Researcher: How does an antibody grip a largely helical surface where nonpolar side chains lie among acidic and basic ones? The target is a DUF3562 domain-containing protein from Streptomyces.

Target sequence: MHGHKAPEETERDAVLTVAERLKAVYAGRCAPEEIDAAVATAYAALRDRPVRAFIPVLVERRVRRMLKGPAN

Starting antibody Fv: VH: QVQLVQSGAEVKKPGSSVKVSCKASGGSFSVHAISWVRQAPGQGLEYLGWISPILGKTKYNEKFKGRVTITADKSTSTAYMELSSLRSEDTAVYYCARDDGGSGGFNGLIYWGQGTMVTVSS VL: DVVMTQSPLSLPVTLGQPASISCRSSQSLLLSNGKNLLYWFQQRPGQSPRRLIYKASNRDSGVPDRFSGSGSGTDFTLKISRVEAEDVGVYYCMQGLQWPYTFGQGTKLEIK

Co-folded model of the target and the binder:
């Protein structure tokens, strides 16, 4: 237990890192809170996925799709 | 639909702390950020901070960063705001509010609690 | 912080007449995708705020069509085409572009 994070906490930290990278990528195009909201939605959609190893990659892919949708 | 119910009014002495609760119903609690906004008597609205329960992320207005703590309990669908080292200037109605999230971003504060009056007096 | 300035601060209006509230931000709220992160709220006496308009011009569900929002960049307007008794209250603009999000001072609408 000495300084080790729980697996869920480690996964969430990786998702937050994705969120920060996406904020840099979409700077000036999306407000940071729009990115956080999209990341939260994508992460929640993957809640019941039995294999968790690629969750951060899947979150990023899903968010990029959400943001590249029709022009609105 | 979505309903936010806050804890009752509080009277506090300077230097103490207050913790206000905000229980959400009628929707997915953890997906949406819960914000805290206050209104001093006869004054406008001031944003304190927010929490994303699923991301475990908080953000605080720098004016309050040292004194404000925002938490969430997913099992009870309840968010909390604690303000420490209370001063008379902290007398205000404290609101929780939630956005709808919607795909494509943040849309502002659409659902509001009823407010909690906190009075700080000696 | 982005400063939001409303005018007028007090707005007495005759029932049935139009009302207009101005909100100016200290920096542009316009994103490169054409959206303005500007929001309007109504607070009736003794009640919590209620959102009326999001992203400058989009009326929320259940908000009467006599309310409209317009403007872009730094200058925004909330209009009420015909004021009704239930419109009494304080109106706030808020910017959602830069943390901390900030509100205007409020405009108190009263029936004369």
């Amino acid at each position: 237990m000495h300084g080790h994070k729980a697996p869920e906490e480690t996964e969430r930290d990786a998702v937050l890192t994705v969120a920060e990278r996406l904020k840099a990528v979409y700077a000036g195009r999306c407000a940071p809170e729009e990115i956080d909201a999209a990341v939260a939605t994508a992460y929640a959609a993957l809640r019941d996925r039995p294999v968790r190893a690629f969750i951060p990659v899947l979150v990023e892919r899903r968010v990029r799709r959400m943001l590249k949708g029709p022009a609105n | 639909q979505v309903q936010l119910v806050q804890s009752g009014a509080e009277v506090k002495k300077p230097g103490s702390s207050v913790k206000v609760s905000c229980k959400a119903s009628g929707g997915s609690f953890s997906v949406h950020a819960i914000s805290w906004v206050r209104q001093a008597p006869g004054q406008g609205l001031e944003y304190l901070g927010w929490i994303s329960p699923i991301l475990g992320k908080t953000k605080y207005n720098e004016k309050f960063k040292g004194r404000v703590t925002i938490t969430a309990d997913k099992s009870t669908s309840t968010a909390y705001m604690e303000l420490s080292s209370l001063r008379s200037e902290d007398t205000a109605v404290y609101y929780c509010a939630r956005d709808d999230g919607g795909s494509g971003g943040f849309n502002g504060l659409i659902y509001w609690g009823q407010g909690t009056m906190v009075t700080v007096s000696s | 912080d982005v400063v939001m300035t409303q005018s007028p601060l007090s707005l007495p209006v005759t029932l049935g007449q139009p009302a207009s509230i101005s909100c100016r931000s200290s920096q542009s709220l316009l994103l490169s995708n054409g959206k303005n992160l500007l929001y309007w709220f109504q607070q009736r006496p003794g009640q919590s705020p209620r959102r009326l308009i999001y992203k400058a011009s989009n009326r929320d569900s259940g908000v009467p069509d006599r309310f409209s929002g317009s403007g872009s960049g730094t200058d925004f307007t909330l209009k009420i085409s015909r004021v009704e008794a239930e419109d009494v209250g304080v109106y706030y603009c808020m910017q959602g572009l830069q943390w901390p999000y900030t509100f205007g001072q409020g405009t108190k609408l009263e029936i004369k």

Modeller: It has to cover nonpolar surface without stranding charges away from water or a partner. Every structure and outcome here is computed, with nothing measured in a lab. Numbering is sequential along each chain, and binder residues are marked heavy or light.

At the start, heavy CDR2 lies across target Leu16, Ala40, Tyr43 and Ala44, light CDR1 meets the target loop from Gly28 to Cys30, and both chains reach target Glu33.

Researcher: What does heavy Ser52→Gly + heavy Leu55→Asp + light Leu37→Val do?

Modeller: It ranks far lower, so the start remains the working design. Heavy Leu55 originally rests against target Leu16 and Ala40, a nonpolar patch that probably disfavors a carboxylate. The variant has no reliable pose, however, and the mutations cannot be separated.

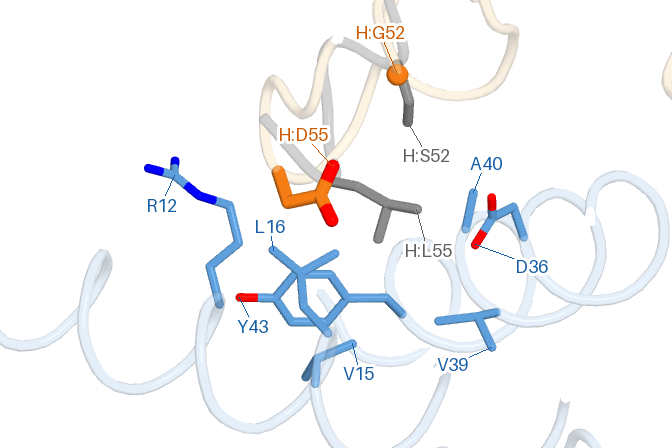
Heavy Leu55→Asp and Ser52→Gly are overlaid on the earlier pose near target Leu16 and Ala40, with old side chains gray, new ones orange and target residues blue. The close-ups each come from a single predicted structure, whose polar contacts are dashed; the text goes by what most predictions agree on, which may be fewer bonds.

Researcher: And heavy Lys57→His + heavy Ser103→Gly + heavy Gly105→Trp?

Modeller: That scores below the start. Heavy Lys57 forms salt bridges with target Glu20 and Asp36, which a mostly neutral histidine is unlikely to keep. With the new pose uncertain, tryptophan crowding heavy CDR3 is just as plausible a cause.

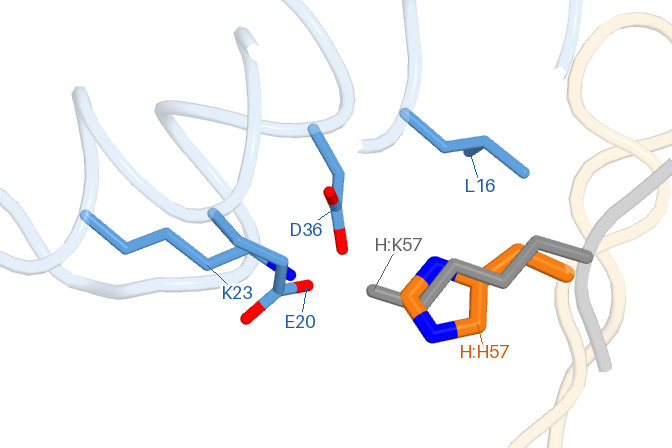
Heavy Lys57→His is shown with target Leu16, Glu20, Lys23 and Asp36.

Researcher: What about heavy Leu55→Val + heavy Gly104→Leu + heavy Gly105→Ile?

Modeller: Predicted affinity falls sharply. Valine may not reach target Leu16, and replacing the glycines beside target Glu34 may restrict heavy CDR3, but there is no dependable structure to confirm either idea.

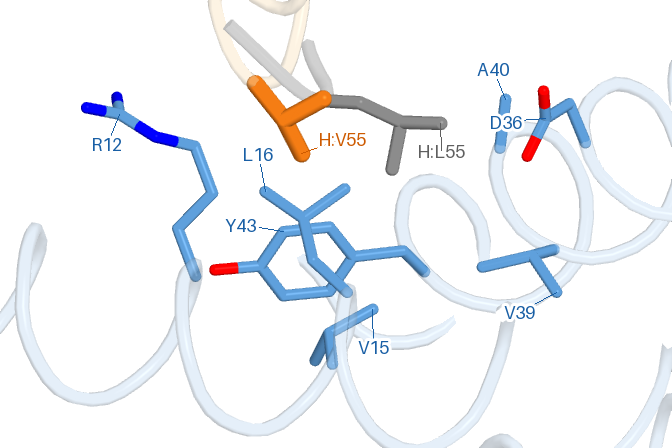
Heavy Leu55→Val is overlaid on the earlier pose near target Leu16 and Ala40.

Researcher: Heavy Trp50→Ser on its own?

Modeller: It ranks lower. The tryptophan, in heavy CDR2, lies against target Glu33, and little serine presumably cannot replace that broad surface. Its own placement is uncertain.

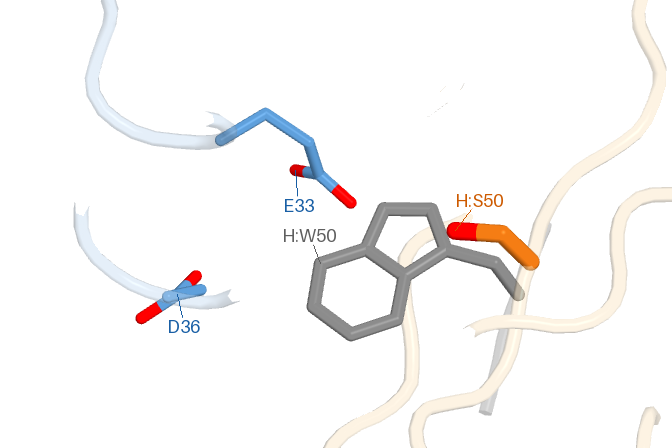
Heavy Trp50→Ser appears beside target Glu33 and Asp36.

Researcher: How does heavy Ser30→Asp fare?

Modeller: It scores far above the start and becomes the working design. Serine at this heavy CDR1 position has no consistent partner, whereas aspartate forms a salt bridge with target Arg47. That added charge pair probably explains the gain.

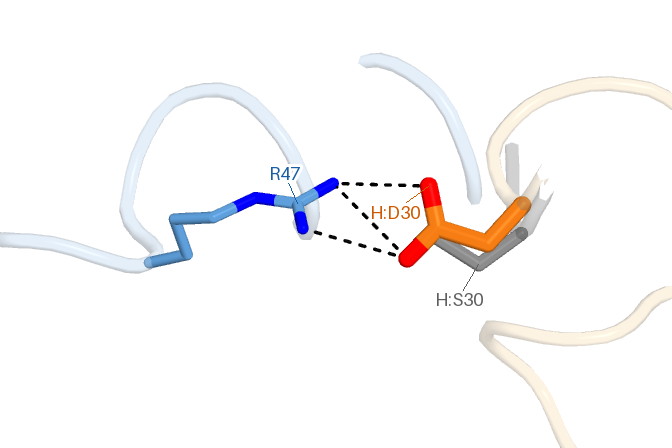
Heavy Ser30→Asp is shown with target Arg47.

Researcher: What about heavy Asp30→Ser + heavy Asp100→Ser + heavy Gly104→Thr?

Modeller: This variant ranks far below the working design. The bridge to target Arg47 disappears, and heavy Phe106 leaves target Ala37. Heavy positions 100 and 104 make no steady contact before or after, so the reversal at heavy 30 is the likeliest cause.

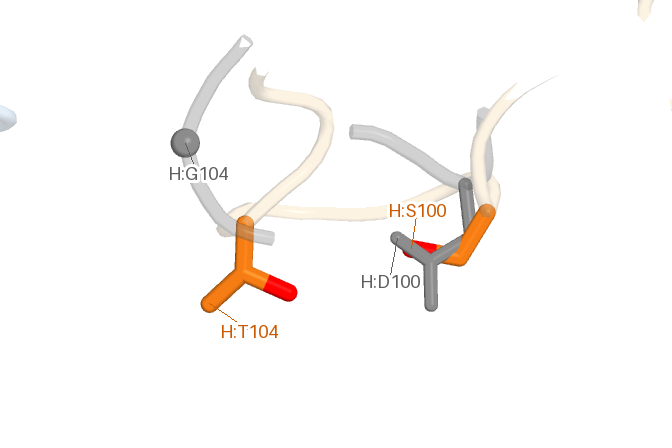
Heavy Gly104→Thr and Asp100→Ser are shown with the old binder overlaid on the new pose.

Researcher: And light Tyr101→His?

Modeller: Predicted affinity rises, and the mutation is kept. This light CDR3 residue loses its hydrogen bond to target Glu33 but still leans on it. Heavy Trp50 gains contact with target Asp36, and heavy Phe106 and light Leu37 with target Glu34, although some other packing is lost. The smaller ring may let its neighbors settle differently.

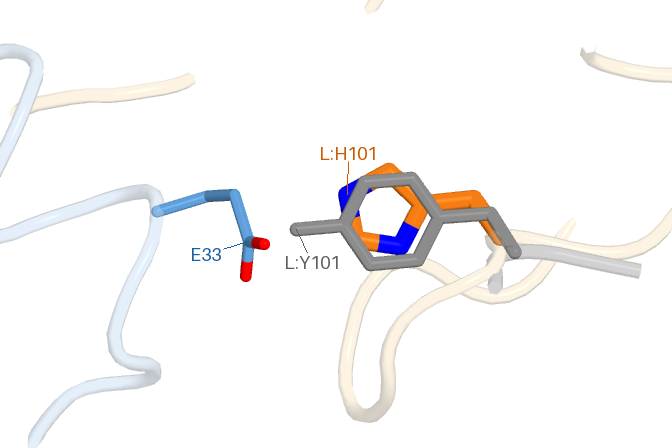
Light Tyr101→His appears beside target Glu33.

Researcher: What happens with heavy Ile54→Val + heavy Leu55→Ile + light Leu37→Ala?

Modeller: It ranks much lower. Heavy Val54 no longer reaches target Tyr43, light Ala37 loses target Glu34, and light Asn33 drops its hydrogen bond to the target Arg29 backbone. Heavy Ile55 adds contacts with target Tyr43 and Arg12, but these apparently cannot offset shortening the other side chains.

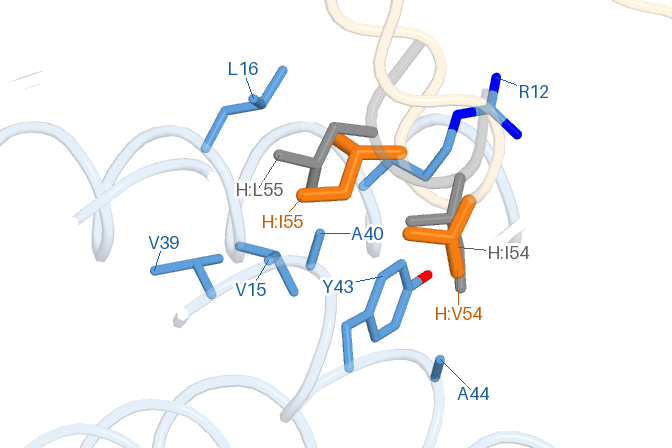
Heavy Leu55→Ile and Ile54→Val are shown with target Leu16, Ala40, Tyr43 and Ala44.

Researcher: Light Trp99→Lys?

Modeller: Predicted affinity falls steeply. The light CDR3 tryptophan only grazes target Glu33, while lysine forms a salt bridge with it. Yet heavy Lys59 loses its own bridge to that glutamate, and heavy Trp50 loses its packing there. The new charge seems to displace existing partners.

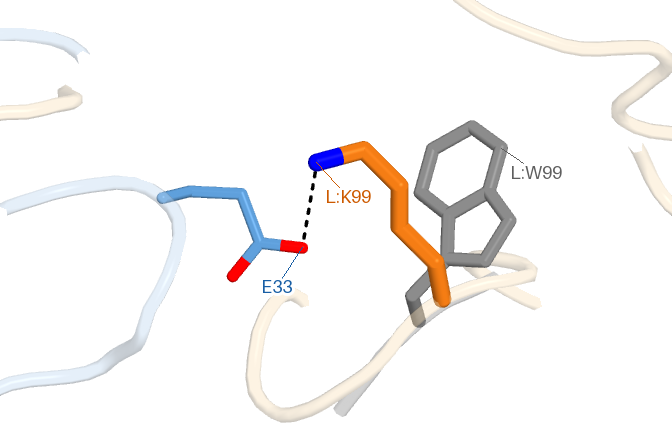
Light Trp99→Lys is drawn with target Glu33.

Researcher: How about heavy Asp30→Tyr + heavy Ser103→Leu + light Lys55→His?

Modeller: That scores far below the working design. Heavy Tyr30 hydrogen-bonds to target Arg47 and rests against it but offers no charge, and light His55 gives up the salt bridge to target Glu34. Those lost charge pairs probably outweigh the new packing of heavy Leu103 against target Met66.

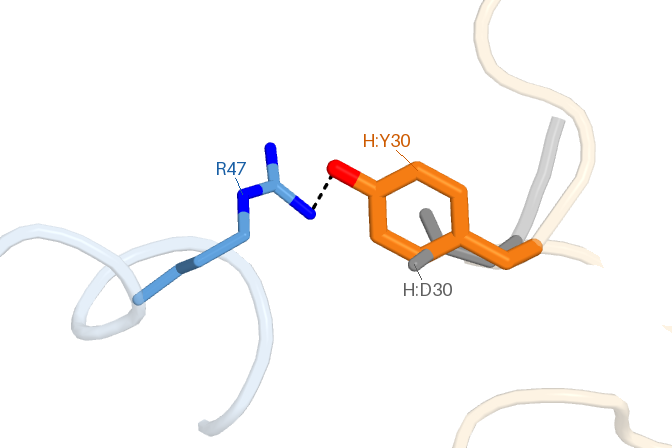
Heavy Asp30→Tyr appears with target Arg47.

Researcher: And heavy Val31→Leu + heavy Gly105→Asn + light Asn33→Asp?

Modeller: It ranks far lower. Heavy residue 31 shifts from target Ala44 to Thr41, and light residue 33 loses its hydrogen bond to the target Arg29 backbone. Unlike asparagine, a charged aspartate side chain cannot donate a hydrogen bond, which may contribute.

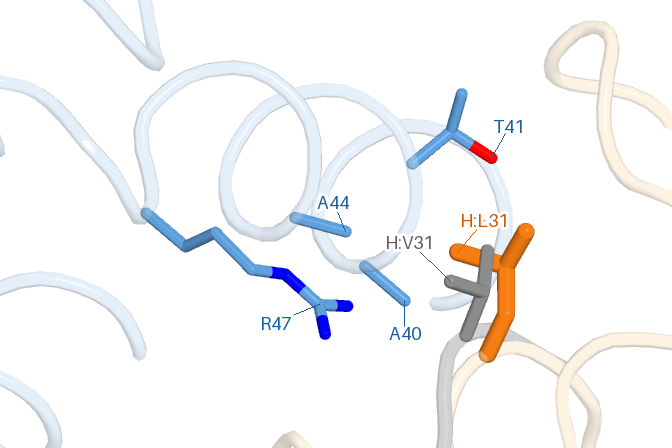
Heavy Val31→Leu is shown with target Ala40, Thr41 and Ala44.

Researcher: What does heavy Gly56→Asp + heavy Gly104→Thr + light Leu37→Met do?

Modeller: It ranks higher, and all three mutations join the working design. Heavy Asp56 forms a salt bridge with target Arg12, which glycine only brushes. Light Met37 keeps target Glu34 and adds Ala31, while heavy Thr104 hardly touches the target. Charge pairing and longer reach may both help, but neither is isolated.

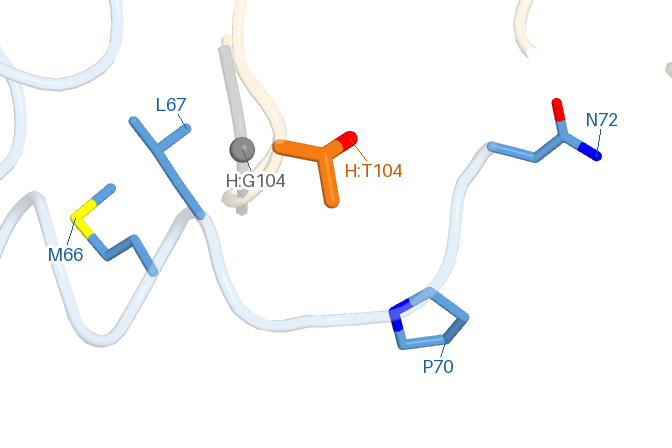
Heavy Gly104→Thr is drawn with target Met66, Leu67 and Pro70.

Researcher: Heavy Asp30→Ser + heavy Asp56→Gly + heavy Phe106→Tyr?

Modeller: Predicted affinity falls. Tyrosine covers target Glu33 and Glu34 as phenylalanine does, so the more likely cause is losing the salt bridges to target Arg47 and Arg12.

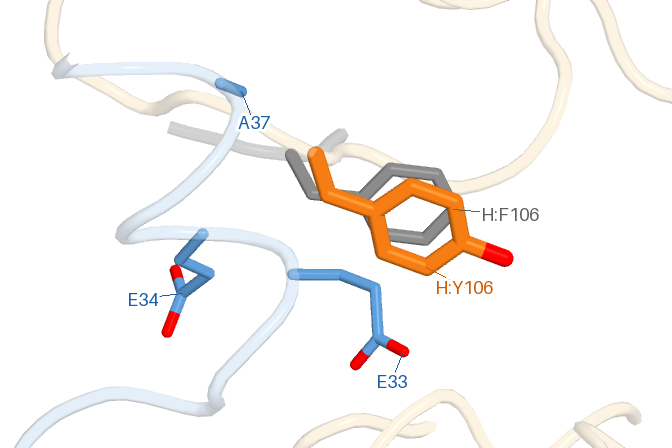
Heavy Phe106→Tyr appears with target Glu33, Glu34 and Ala37.

Researcher: What about heavy Gly101→His?

Modeller: It ranks about level and is not kept. The glycine in heavy CDR3 skims target Thr41, and histidine finds no lasting partner, so the ring appears to add little.

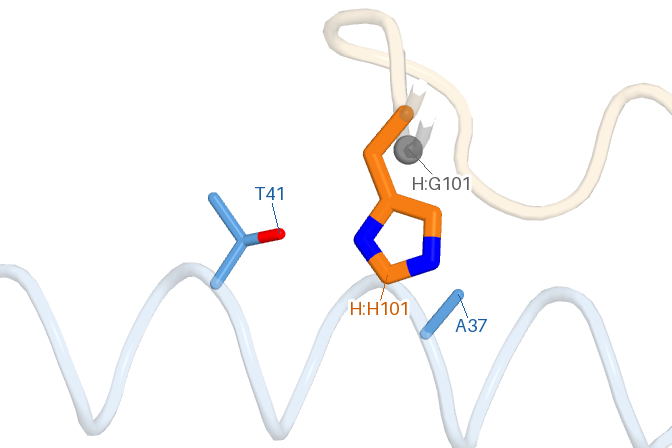
Heavy Gly101→His is shown with target Ala37 and Thr41.

Researcher: And heavy Ser52→Ile + heavy Lys57→Leu + heavy Gly102→Thr?

Modeller: This scores above the working design and replaces it. Heavy Ile52 gains packing against target Asp36, while heavy Thr102 has no steady contact. Heavy Leu57 still touches target Leu16 and Asp36, giving up lysine's salt bridges but also its closeness to the like-charged target Lys23. Better packing and less repulsion may repay that loss, though individual shares are unknown.

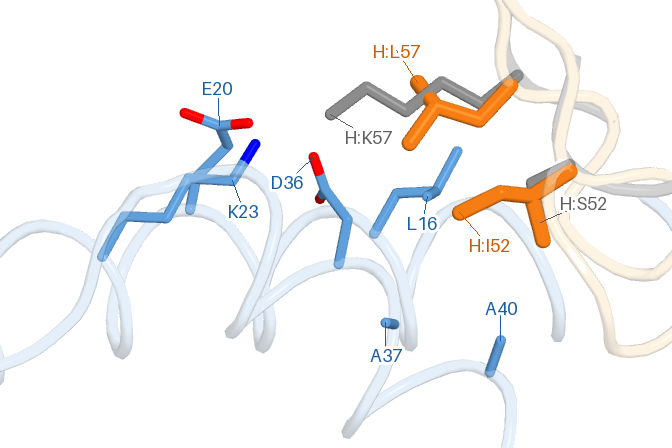
Heavy Lys57→Leu and Ser52→Ile are drawn with target Leu16, Glu20, Lys23 and Asp36.

Researcher: How does heavy Leu55→Ser fare?

Modeller: It ranks far lower. Leucine spans target Leu16, Val39, Ala40 and Tyr43, and serine retains only Leu16. As a lone mutation, it gives the clearest suggestion that this patch needs a sizeable nonpolar side chain.

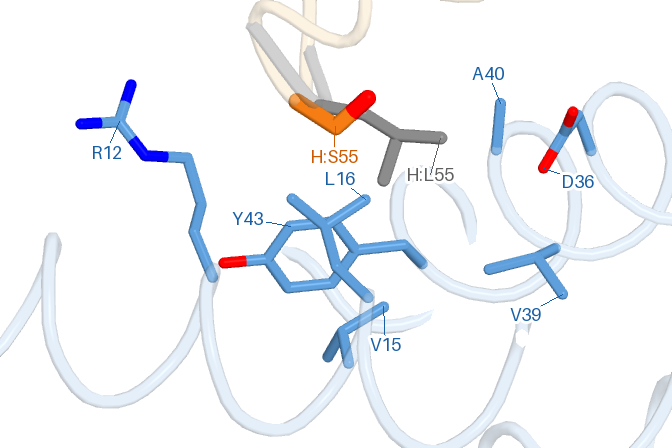
Heavy Leu55→Ser appears with target Leu16, Val39, Ala40 and Tyr43.

Researcher: Light Gly96→Ser?

Modeller: Predicted affinity is essentially unchanged, and glycine stays. Either residue in this light CDR3 position only grazes target Ala31.

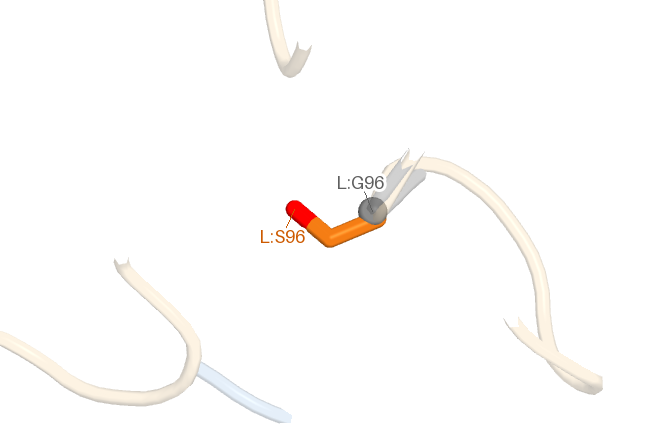
Light Gly96→Ser is shown in close-up.

Researcher: Which design is best overall?

Modeller: The one carrying heavy Ser30→Asp + Ser52→Ile + Gly56→Asp + Lys57→Leu + Gly102→Thr + Gly104→Thr, with light Leu37→Met + Tyr101→His. It ranks far above the start, and its interface is predicted with confidence.

Its sequence: VH: QVQLVQSGAEVKKPGSSVKVSCKASGGSFDVHAISWVRQAPGQGLEYLGWIIPILDLTKYNEKFKGRVTITADKSTSTAYMELSSLRSEDTAVYYCARDDGTSTGFNGLIYWGQGTMVTVSS VL: DVVMTQSPLSLPVTLGQPASISCRSSQSLLLSNGKNMLYWFQQRPGQSPRRLIYKASNRDSGVPDRFSGSGSGTDFTLKISRVEAEDVGVYYCMQGLQWPHTFGQGTKLEIK

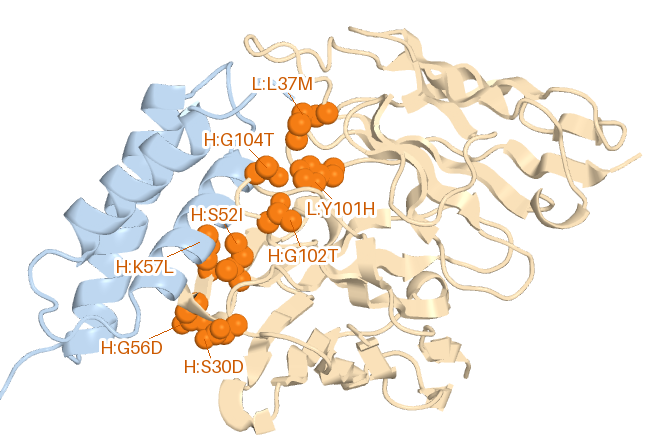
The whole final complex shows the target in pale blue and the binder in pale orange, with side chains that differ from the start as orange spheres.

Researcher: So what does this target want from a binder?

Modeller: The predictions favor a nonpolar heavy CDR2, with Ile54 and Leu55 covering the target patch around Ala40 and Tyr43, and heavy Trp50 against target Glu33 and Asp36. Heavy Ile52 and Leu57 extend that surface, though their support comes from a combined variant.

Around it, they favor complementary charges, most clearly heavy Asp30 facing target Arg47. Heavy Lys59 pairs with target Glu33 and light Lys55 with target Glu34. Heavy Asp56 is less certain, since in the final model it touches target Arg12 without a salt bridge. Histidine is preferred over tyrosine at light 101, heavy Phe106 and light Met37 pack against target Glu34, and light Ser32 and Asn33 hydrogen-bond to the target loop's backbone.

The predictions argue against shrinking heavy Trp50 or Leu55, removing the charge at heavy 30, or adding a lysine at light 99, where target Glu33 already has partners.